The target is a ferritin/Dps domain-containing protein from Bacilli.

Target sequence: MAQDKKQVVEDLNLQLSNFTVLWTKIHNYHWYVKGHNFFALHEKFEELYNKVAVYVDEIAERALALEGNPVGKMSEVLEVSSIEEAEYGISAEKMVAQLATDFETVVKELKVAQGNAEEAGDDRSADMFIEIATELEHNIWMLKAYIG

The binder is a helical miniprotein of 75 residues, starting from: SPEDEAVFERRVDQIERALEEAARRGDRSDLRIWLYIMRRFALAILRKYARDPGNRAYGEMYARMLRILRRFEAQ

Predicted starting complex, target first:
Amino acid sequence: MAQDKKQVVEDLNLQLSNFTVLWTKIHNYHWYVKGHNFFALHEKFEELYNKVAVYVDEIAERALALEGNPVGKMSEVLEVSSIEEAEYGISAEKMVAQLATDFETVVKELKVAQGNAEEAGDDRSADMFIEIATELEHNIWMLKAYIG
Amino acid sequence: SPEDEAVFERRVDQIERALEEAARRGDRSDLRIWLYIMRRFALAILRKYARDPGNRAYGEMYARMLRILRRFEAQ
Repeated sequence: MAQDKKQVVEDLNLQLSNFTVLWTKIHNYHWYVKGHNFFALHEKFEELYNKVAVYVDEIAERALALEGNPVGKMSEVLEVSSIEEAEYGISAEKMVAQLATDFETVVKELKVAQGNAEEAGDDRSADMFIEIATELEHNIWMLKAYIG
Repeated sequence: SPEDEAVFERRVDQIERALEEAARRGDRSDLRIWLYIMRRFALAILRKYARDPGNRAYGEMYARMLRILRRFEAQ
């Protein structure tokens, strides 16, 4: 496999791992959120983890299309991911703030990944990274608006 | 492998450049997040080194990442 293609596969596996952690983390928040905003947040967290599930599948399939090997073990996910698992016992506001920060981390990494894909001549991967980053930026704005 | 090491070294370079850019702009929010990203990547490399302690490249990468972190955490 060409070196620049290996870089793109490694970038895909980083985000596959991050979104795998986030899928479980957002489920945790969906289950445990309490307070006067319960109905809105319960529904919003469900919307978000469903979107994350789509990203996981798209990223894994793109890695396969590049003849790479998507990460498929939870132990490997936890070793690779830049995103930390959920903490128990935090407020709704802390949950939302943590997701906003997590999405900002992913967006920064996606912009580096976009540059690597462009250098590899891999427009398909670059377009995917741009699209996901754009959607996450929209969600960051909404999450931050919630906090005020 | 030498190819895997090159991928990881390139990522260290890219994060270092991002840290330099954030610091130059005085963007403390970006700097904080890039420092977090470097710390997470350093842990990932340390785990790879623990599984393959004969691979000096992982040990050298980890040492380099710690030097970069010290440089930017003092700002």

The site is largely helical and rich in polar side chains. It includes the target's N-terminal region around Gln3, Lys6 and Glu10, the stretch from Leu78 to Glu84, which runs from a helix into a loop, and a helical face from Glu104 to Glu119. All structures and changes in binding described here come from computation, and none has been checked by experiment. Each round mutates the template, meaning the best binder so far, and is compared with it.

## Round 1: Q14T

Q14T, in the binder's first helix, is predicted to weaken binding. Gln14 rests against the target's Val112 and hydrogen bonds to its Asn116. Threonine keeps the valine contact but loses the hydrogen bond, probably because its hydroxyl cannot reach as far as the glutamine amide. The starting design remains the template.

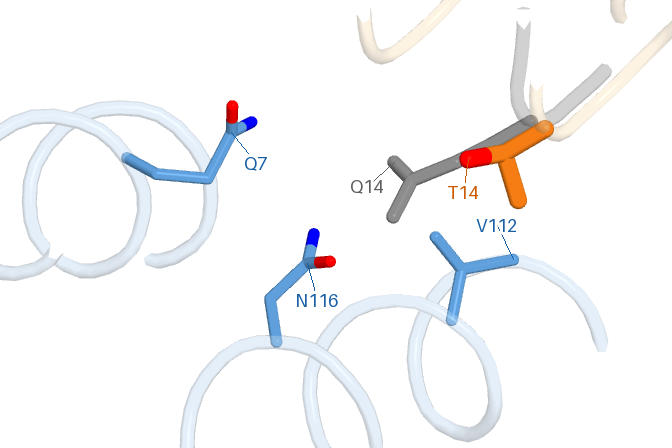
Q14T near target Gln7, Val112 and Asn116, with the old side chain in gray, the new one in orange and target residues in blue. Throughout, dashed lines are the polar contacts of just the one model drawn; only those that persist from model to model count as bonds in the text.

## Round 2: E3R, W34M, A44S

Together, E3R, W34M and A44S are predicted to be very harmful, and they are discarded. In the template, Glu3 contacts the target's Gln3 and Lys6, Trp34 covers its Lys108 and Val112, and Ala44 only grazes its Glu79. The variant cannot be placed reliably on the target. A positive charge beside that lysine and the loss of the broad indole ring are both plausible causes.

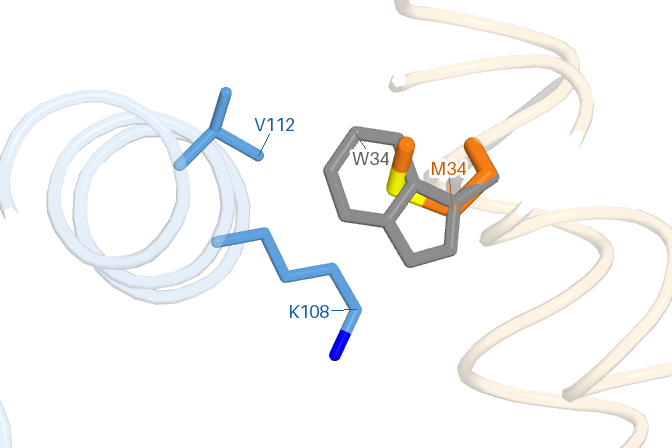
W34M beside target Lys108 and Val112, with the variant superposed on the template's pose.

## Round 3: Y36H

Y36H, in the second helix, is predicted to strengthen binding. Tyr36 lies against the target's Ser82 and Thr105 and hydrogen bonds to Glu84 and the Ser82 backbone. Histidine keeps the backbone bond and now leans on Glu84. Elsewhere in the binder, Arg40 gains a hydrogen bond to the backbone of target Leu78, while Ile37 loses touch with target Lys108. The smaller polar ring may let the helix settle more favorably against the loop. This variant becomes the template.

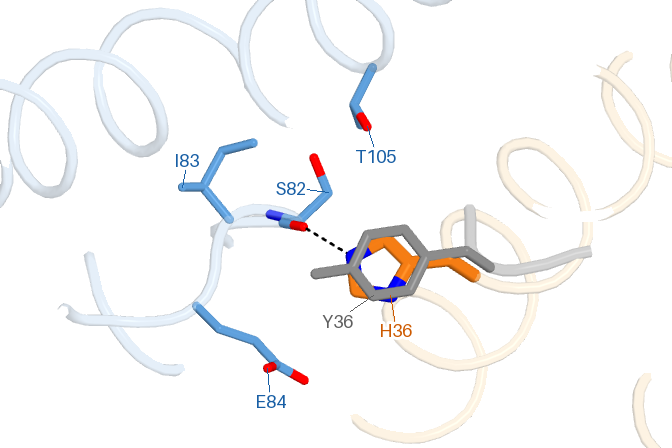
Y36H with target Ser82, Ile83, Glu84 and Thr105.

## Round 4: E3A, V7A, R51K

The combination of E3A, V7A and R51K is predicted to be harmful. Binder Ala3 keeps the backbone hydrogen bond with target Gln3 but no longer lies against Lys6. Where Val7 fits against the target's Lys6, Gln7 and Glu10, alanine hardly reaches the surface. Lys51 preserves the salt bridge to target Glu79. Thinner packing along the first helix is a likely cause, although Arg40 also loses its bond to target Leu78. The template is unchanged.

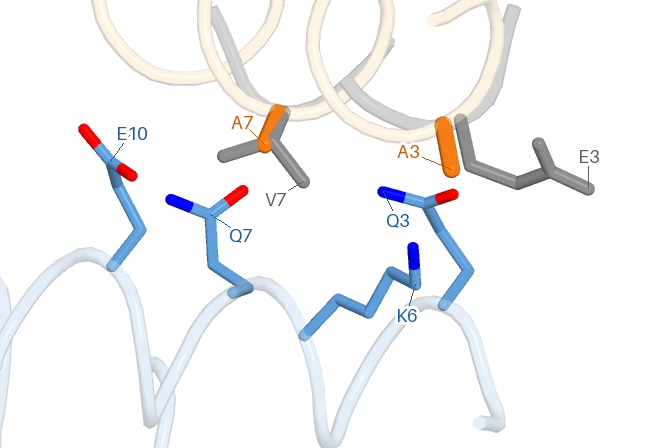
V7A and E3A with target Gln3, Lys6, Gln7 and Glu10.

## Round 5: D4A, H36F, R51N

D4A, H36F and R51N are predicted to weaken binding greatly, and none is kept. The binder's Asp4 and Arg51 form salt bridges with target Lys6 and Glu79, respectively, which their neutral replacements cannot. Phe36 has no side-chain group to hydrogen bond with the target's Ser82 backbone and meets Thr101 instead. The binder moves to a different position, and new contacts from its Arg10 and Arg11 apparently fail to compensate.

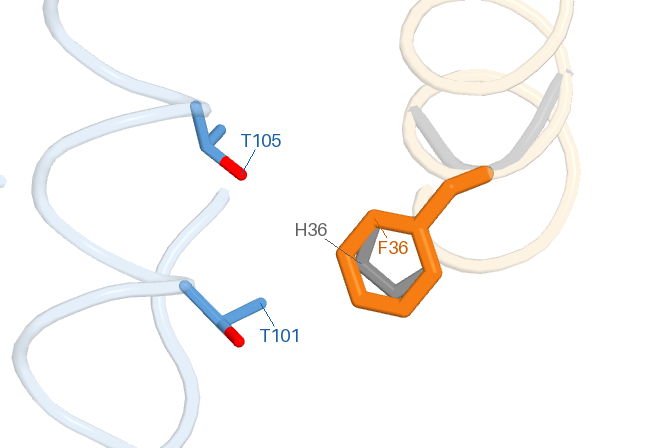
H36F near target Thr101 and Thr105, with the old binder superposed on the new pose.

## Round 6: E3N, A6G, D30Q

A much weaker interaction is predicted for E3N, A6G and D30Q, so the template stands. Asn3 gives up the hold that glutamate has on target Gln3 and Lys6. Gln30 still touches target Lys108 but lacks the charge for aspartate's salt bridge. Gly6, like alanine, only brushes the target, though it may loosen the first helix. The lost pairing of acids with lysines could explain much of the decline.

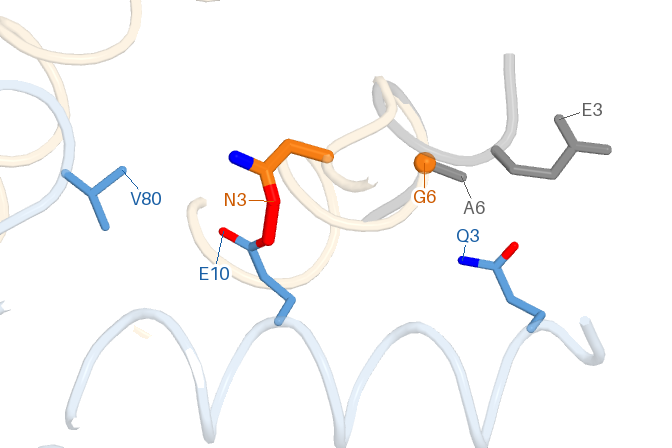
E3N and A6G near target Gln3, Glu10 and Val80, with the old binder superposed on the new pose.

## Round 7: E3N, R11H, D30S

E3N, R11H and D30S together are predicted to be severely harmful and are dropped. They remove the template's charges facing target Lys6, Glu109 and Lys108, respectively, including the salt bridges made by Arg11 and Asp30. No dependable binding mode emerges. Charge complementarity seems to matter here, but the share of each mutation is unknown.

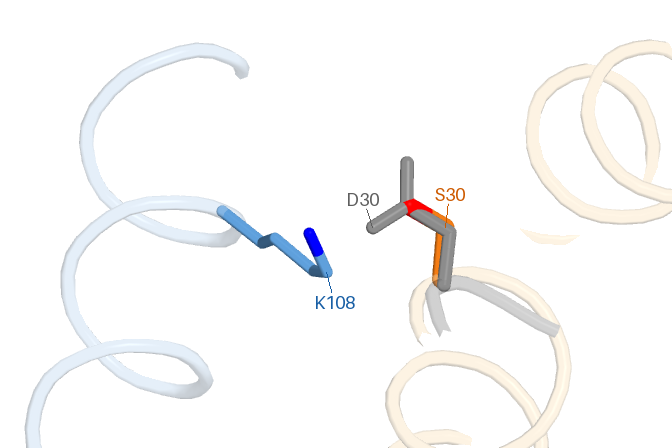
D30S beside target Lys108, with the variant superposed on the template's pose.

## Round 8: M65Q

M65Q is predicted to be harmless. The position lies in the binder's third helix, where neither methionine nor glutamine makes lasting contact with the target. The binder's Arg10 picks up a contact with target Gln7, to no evident benefit, and the template keeps Met65.

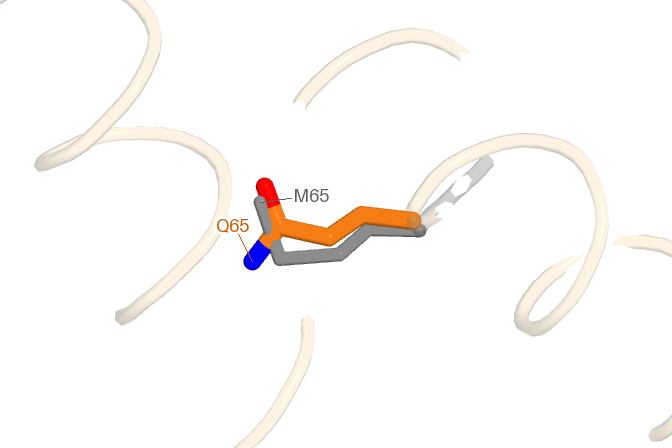
M65Q, with no target residue close enough to be drawn.

## Round 9: R10N

With R10N, predicted binding stays about the same. Binder Arg10 hydrogen bonds to target Asn116 and forms a salt bridge with Glu119, whereas the shorter asparagine hydrogen bonds to target Gln7. The new bond may offset the loss, or the arginine's contacts may be worth little, as is common for solvent-exposed ion pairs. Arg10 is retained.

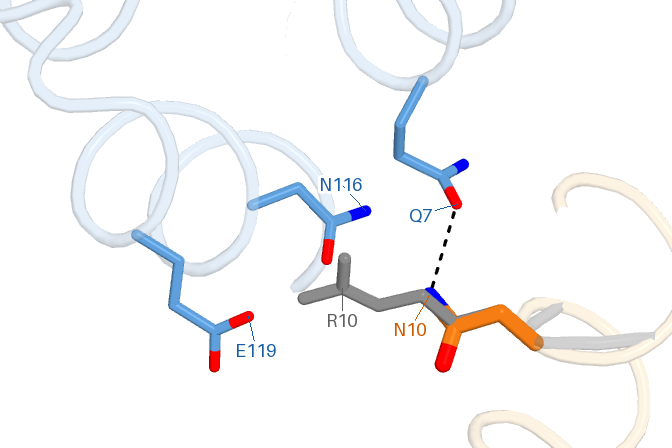
R10N with target Gln7, Asn116 and Glu119.

## Round 10: R25E

R25E is predicted to have little effect on binding. It reverses a charge in the first helix, but neither side chain engages the target persistently, which probably explains the tolerance. The mutation is not carried forward.

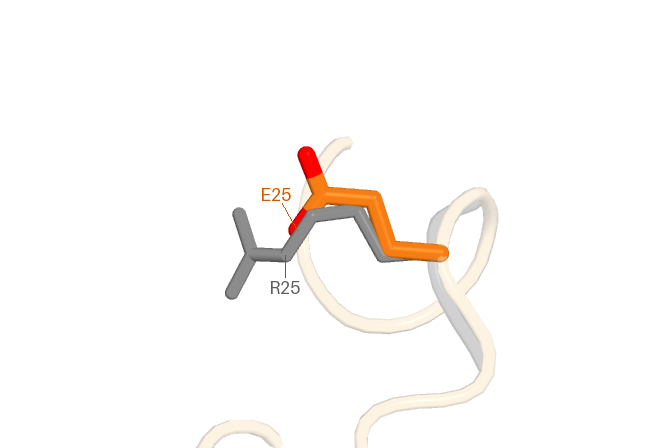
R25E, with no target residue near enough to appear.

## Round 11: V7I, S29H, A44F

V7I, S29H and A44F are jointly predicted to be helpful. Ile7 meets the same target residues as valine, Lys6, Gln7 and Glu10, with a slightly larger side chain. Ser29 has no lasting partner, but His29 lies against target Glu104 and hydrogen bonds to it. Phe44 reaches target Val80, adding a hydrophobic contact where alanine only skims Glu79. The larger side chains appear to extend the interface, although their contributions cannot be separated. All three enter the template.

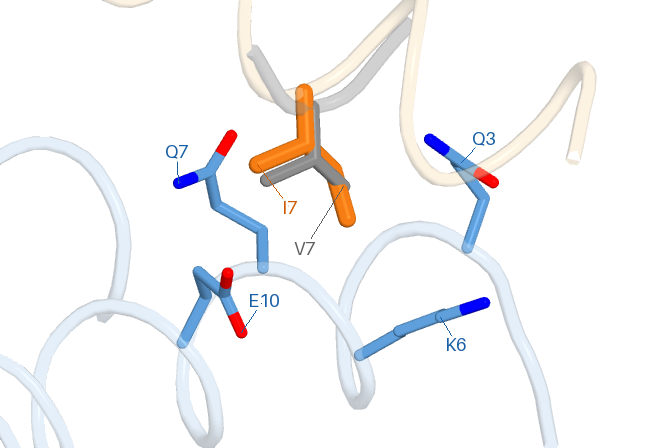
V7I with target Gln3, Lys6, Gln7 and Glu10.

## Round 12: F8W

F8W is predicted to be neutral. Binder Phe8 makes only glancing contact with target Glu10, and tryptophan adds a hydrogen bond to it, presumably through the indole NH. That bond may simply replace one to water, giving little net gain. The template keeps Phe8.

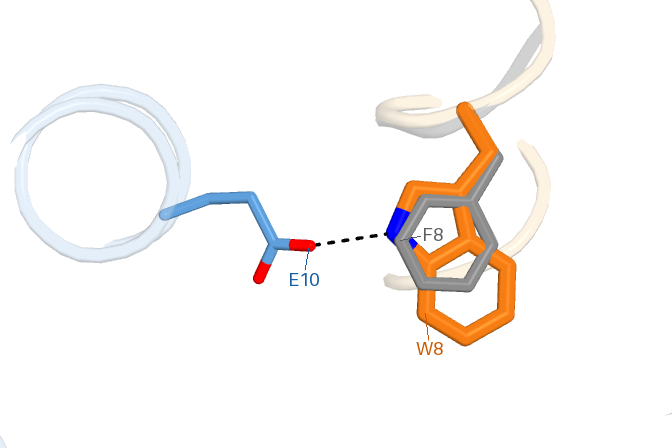
F8W beside target Glu10.

## Round 13: D4S, I33L, R40G

D4S, I33L and R40G are predicted to weaken binding sharply and are rejected. In the template, Arg40 hydrogen bonds to the target backbone at Leu78 and Ser81, lies along Ser82 and pairs with Glu84. Glycine can supply none of this and also destabilizes helices. Ser4 cannot form aspartate's salt bridge to target Lys6, and Leu33 reshapes the side chain facing target Glu104, Thr105 and Lys108. The modelled complex is too uncertain to show new contacts.

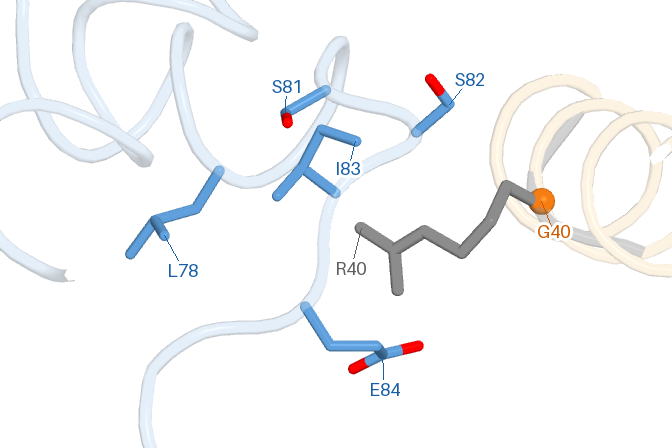
R40G near target Leu78 and Ser81 to Glu84, with the variant superposed on the template's pose.

## Round 14: E3L, I33F, R40K

A large loss of binding is predicted for E3L, I33F and R40K, which leaves the template as it is. Leu3 removes the charge paired with target Lys6, and Phe33 may be too bulky for the surface around target Thr105. Lys40 stays positive, but its amine is unlikely to reproduce the spread of hydrogen bonds made by arginine's guanidinium group. These are inferences from the template, since the variant has no well-defined placement.

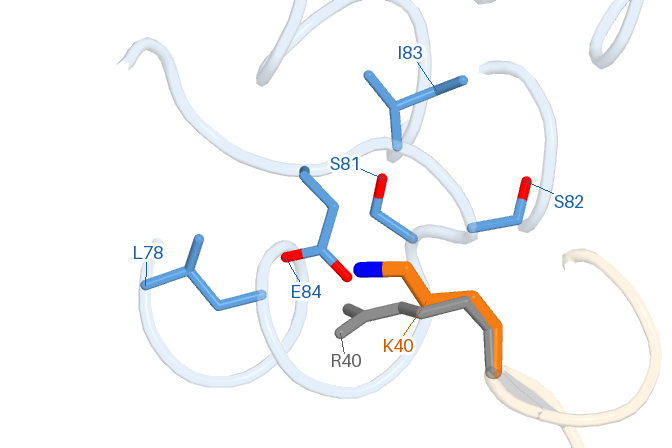
R40K near target Leu78 and Ser81 to Glu84, with the variant superposed on the template's pose.

## Round 15: A6L, I37Q, R40I

The set A6L, I37Q and R40I is predicted to be highly harmful and is not adopted. Leu6 adds bulk where alanine just reaches target Gln3. Gln37 puts a polar amide where isoleucine sits against target Thr105 and Glu109, and Ile40 has no side-chain donors for the target backbone. The variant's position on the target is uncertain, and any of these changes could be responsible.

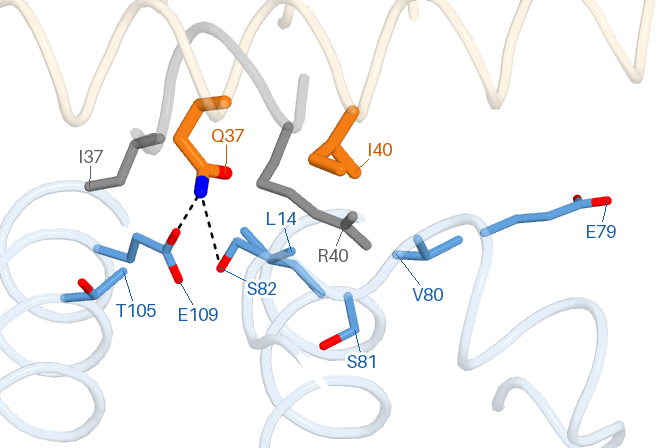
R40I and I37Q with nearby target residues, including Ser81, Ser82, Thr105 and Glu109.

## Round 16: L19M

Predicted binding is essentially unchanged by L19M. One hydrophobic side chain replaces another in the first helix, and neither is in sustained contact with the target. Leu19 stays in the template.

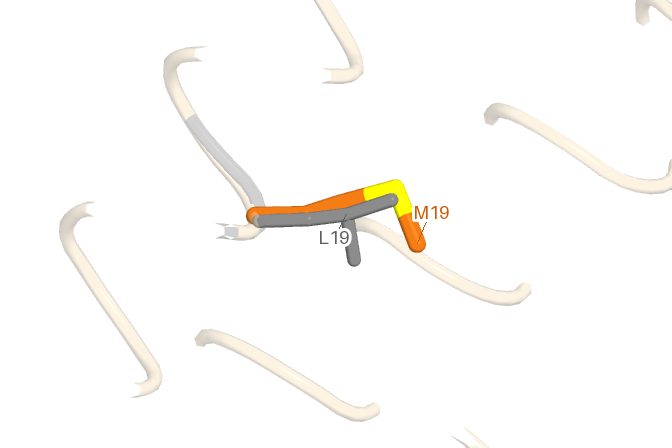
L19M, with no target residue within drawing range.

## Round 17: R10Y, W34Y, R40N

R10Y, W34Y and R40N are predicted to weaken binding substantially and are set aside. Tyr10 hydrogen bonds to target Glu119 in place of arginine's salt bridge, and Tyr34 meets target Lys108 as tryptophan does. Asn40 bonds to the target's Ser82 backbone but loses Leu78, Ser81 and Glu84. The binder's Glu3, Arg11 and His29 also lose contacts. Because Arg10 was replaceable in round 9, the shortened side chain at position 40 is a likely contributor, though it is not isolated.

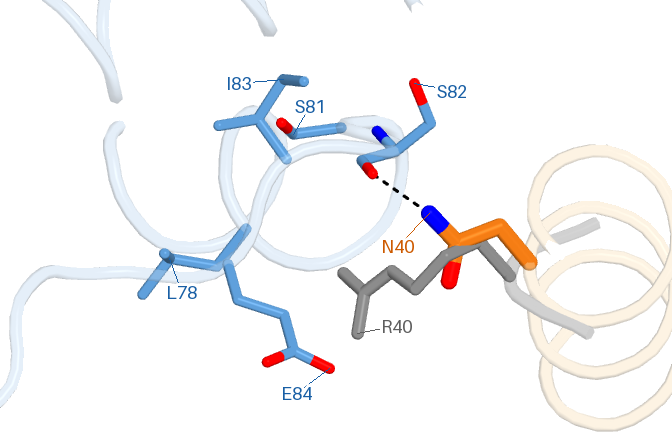
R40N with target Leu78, Ser81, Ser82, Ile83 and Glu84.

## Round 18: F8K, Q14D, R47L

F8K, Q14D and R47L together are predicted to be harmful. Lys8 gains a salt bridge to target Glu10, and Leu47 lies against target Glu79 as arginine does, but without the complementary charge. Asp14, like threonine in round 1, keeps target Val112 and loses the hydrogen bond to Asn116. The binder's Asp4 also comes close to the like-charged target Glu10, and its Glu3 no longer rests on target Lys6. These costs seem to outweigh the gains, and the template is retained.

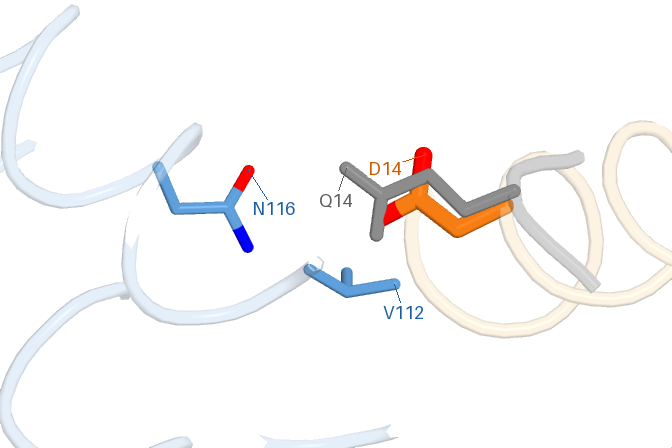
Q14D with target Val112 and Asn116.

## Final design and interface preferences

The best design is the template from round 11. It carries V7I, S29H, Y36H and A44F and is predicted to bind much more strongly than the starting design, with a confidently modelled interface.

Final sequence: SPEDEAIFERRVDQIERALEEAARRGDRHDLRIWLHIMRRFALFILRKYARDPGNRAYGEMYARMLRILRRFEAQ

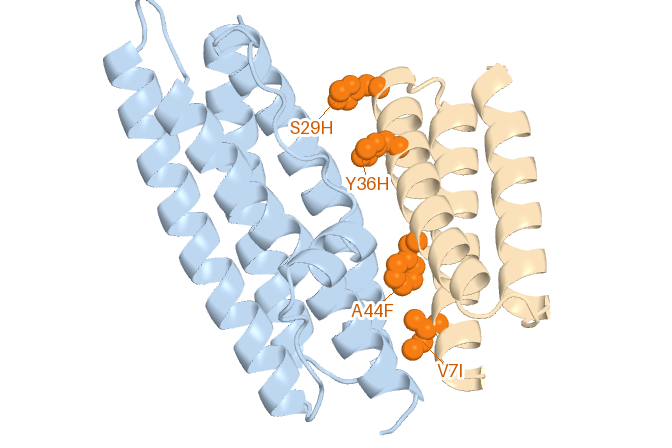
The final complex, with the target in pale blue, the binder in pale orange and side chains that differ from the start as orange spheres.

The predictions favor a binder whose first two helices combine close packing with well-placed polar groups. Single mutations give the clearest evidence. Binder position 36 favors histidine over tyrosine, a compact ring that can still hydrogen bond to the target's Ser82 backbone. Position 14 favors glutamine, long enough to reach target Asn116 while resting on Val112.

The remaining preferences rest on combined mutations. Position 40 appears to need arginine to engage the target's Leu78 and Ser81 backbone and Glu84, since every variant lacking it is predicted to bind far more weakly. Acidic residues are favored at binder positions 3 and 4, facing target Lys6, and at 30, facing Lys108. Basic residues at 11, 47 and 51 complement target Glu109 and Glu79. The binder's Ile33, Trp34 and Ile37 supply packing along the target helix from Glu104 to Glu109, and Ile7, His29 and Phe44 are favored as a group.

The predictions argue against neutralizing several of these charges at once, trimming the packing side chains, shortening position 14 or replacing Arg40. They show little to gain from the changes tried at positions 19, 25 and 65, away from the interface, or from a new hydrogen bond at position 8 or 10.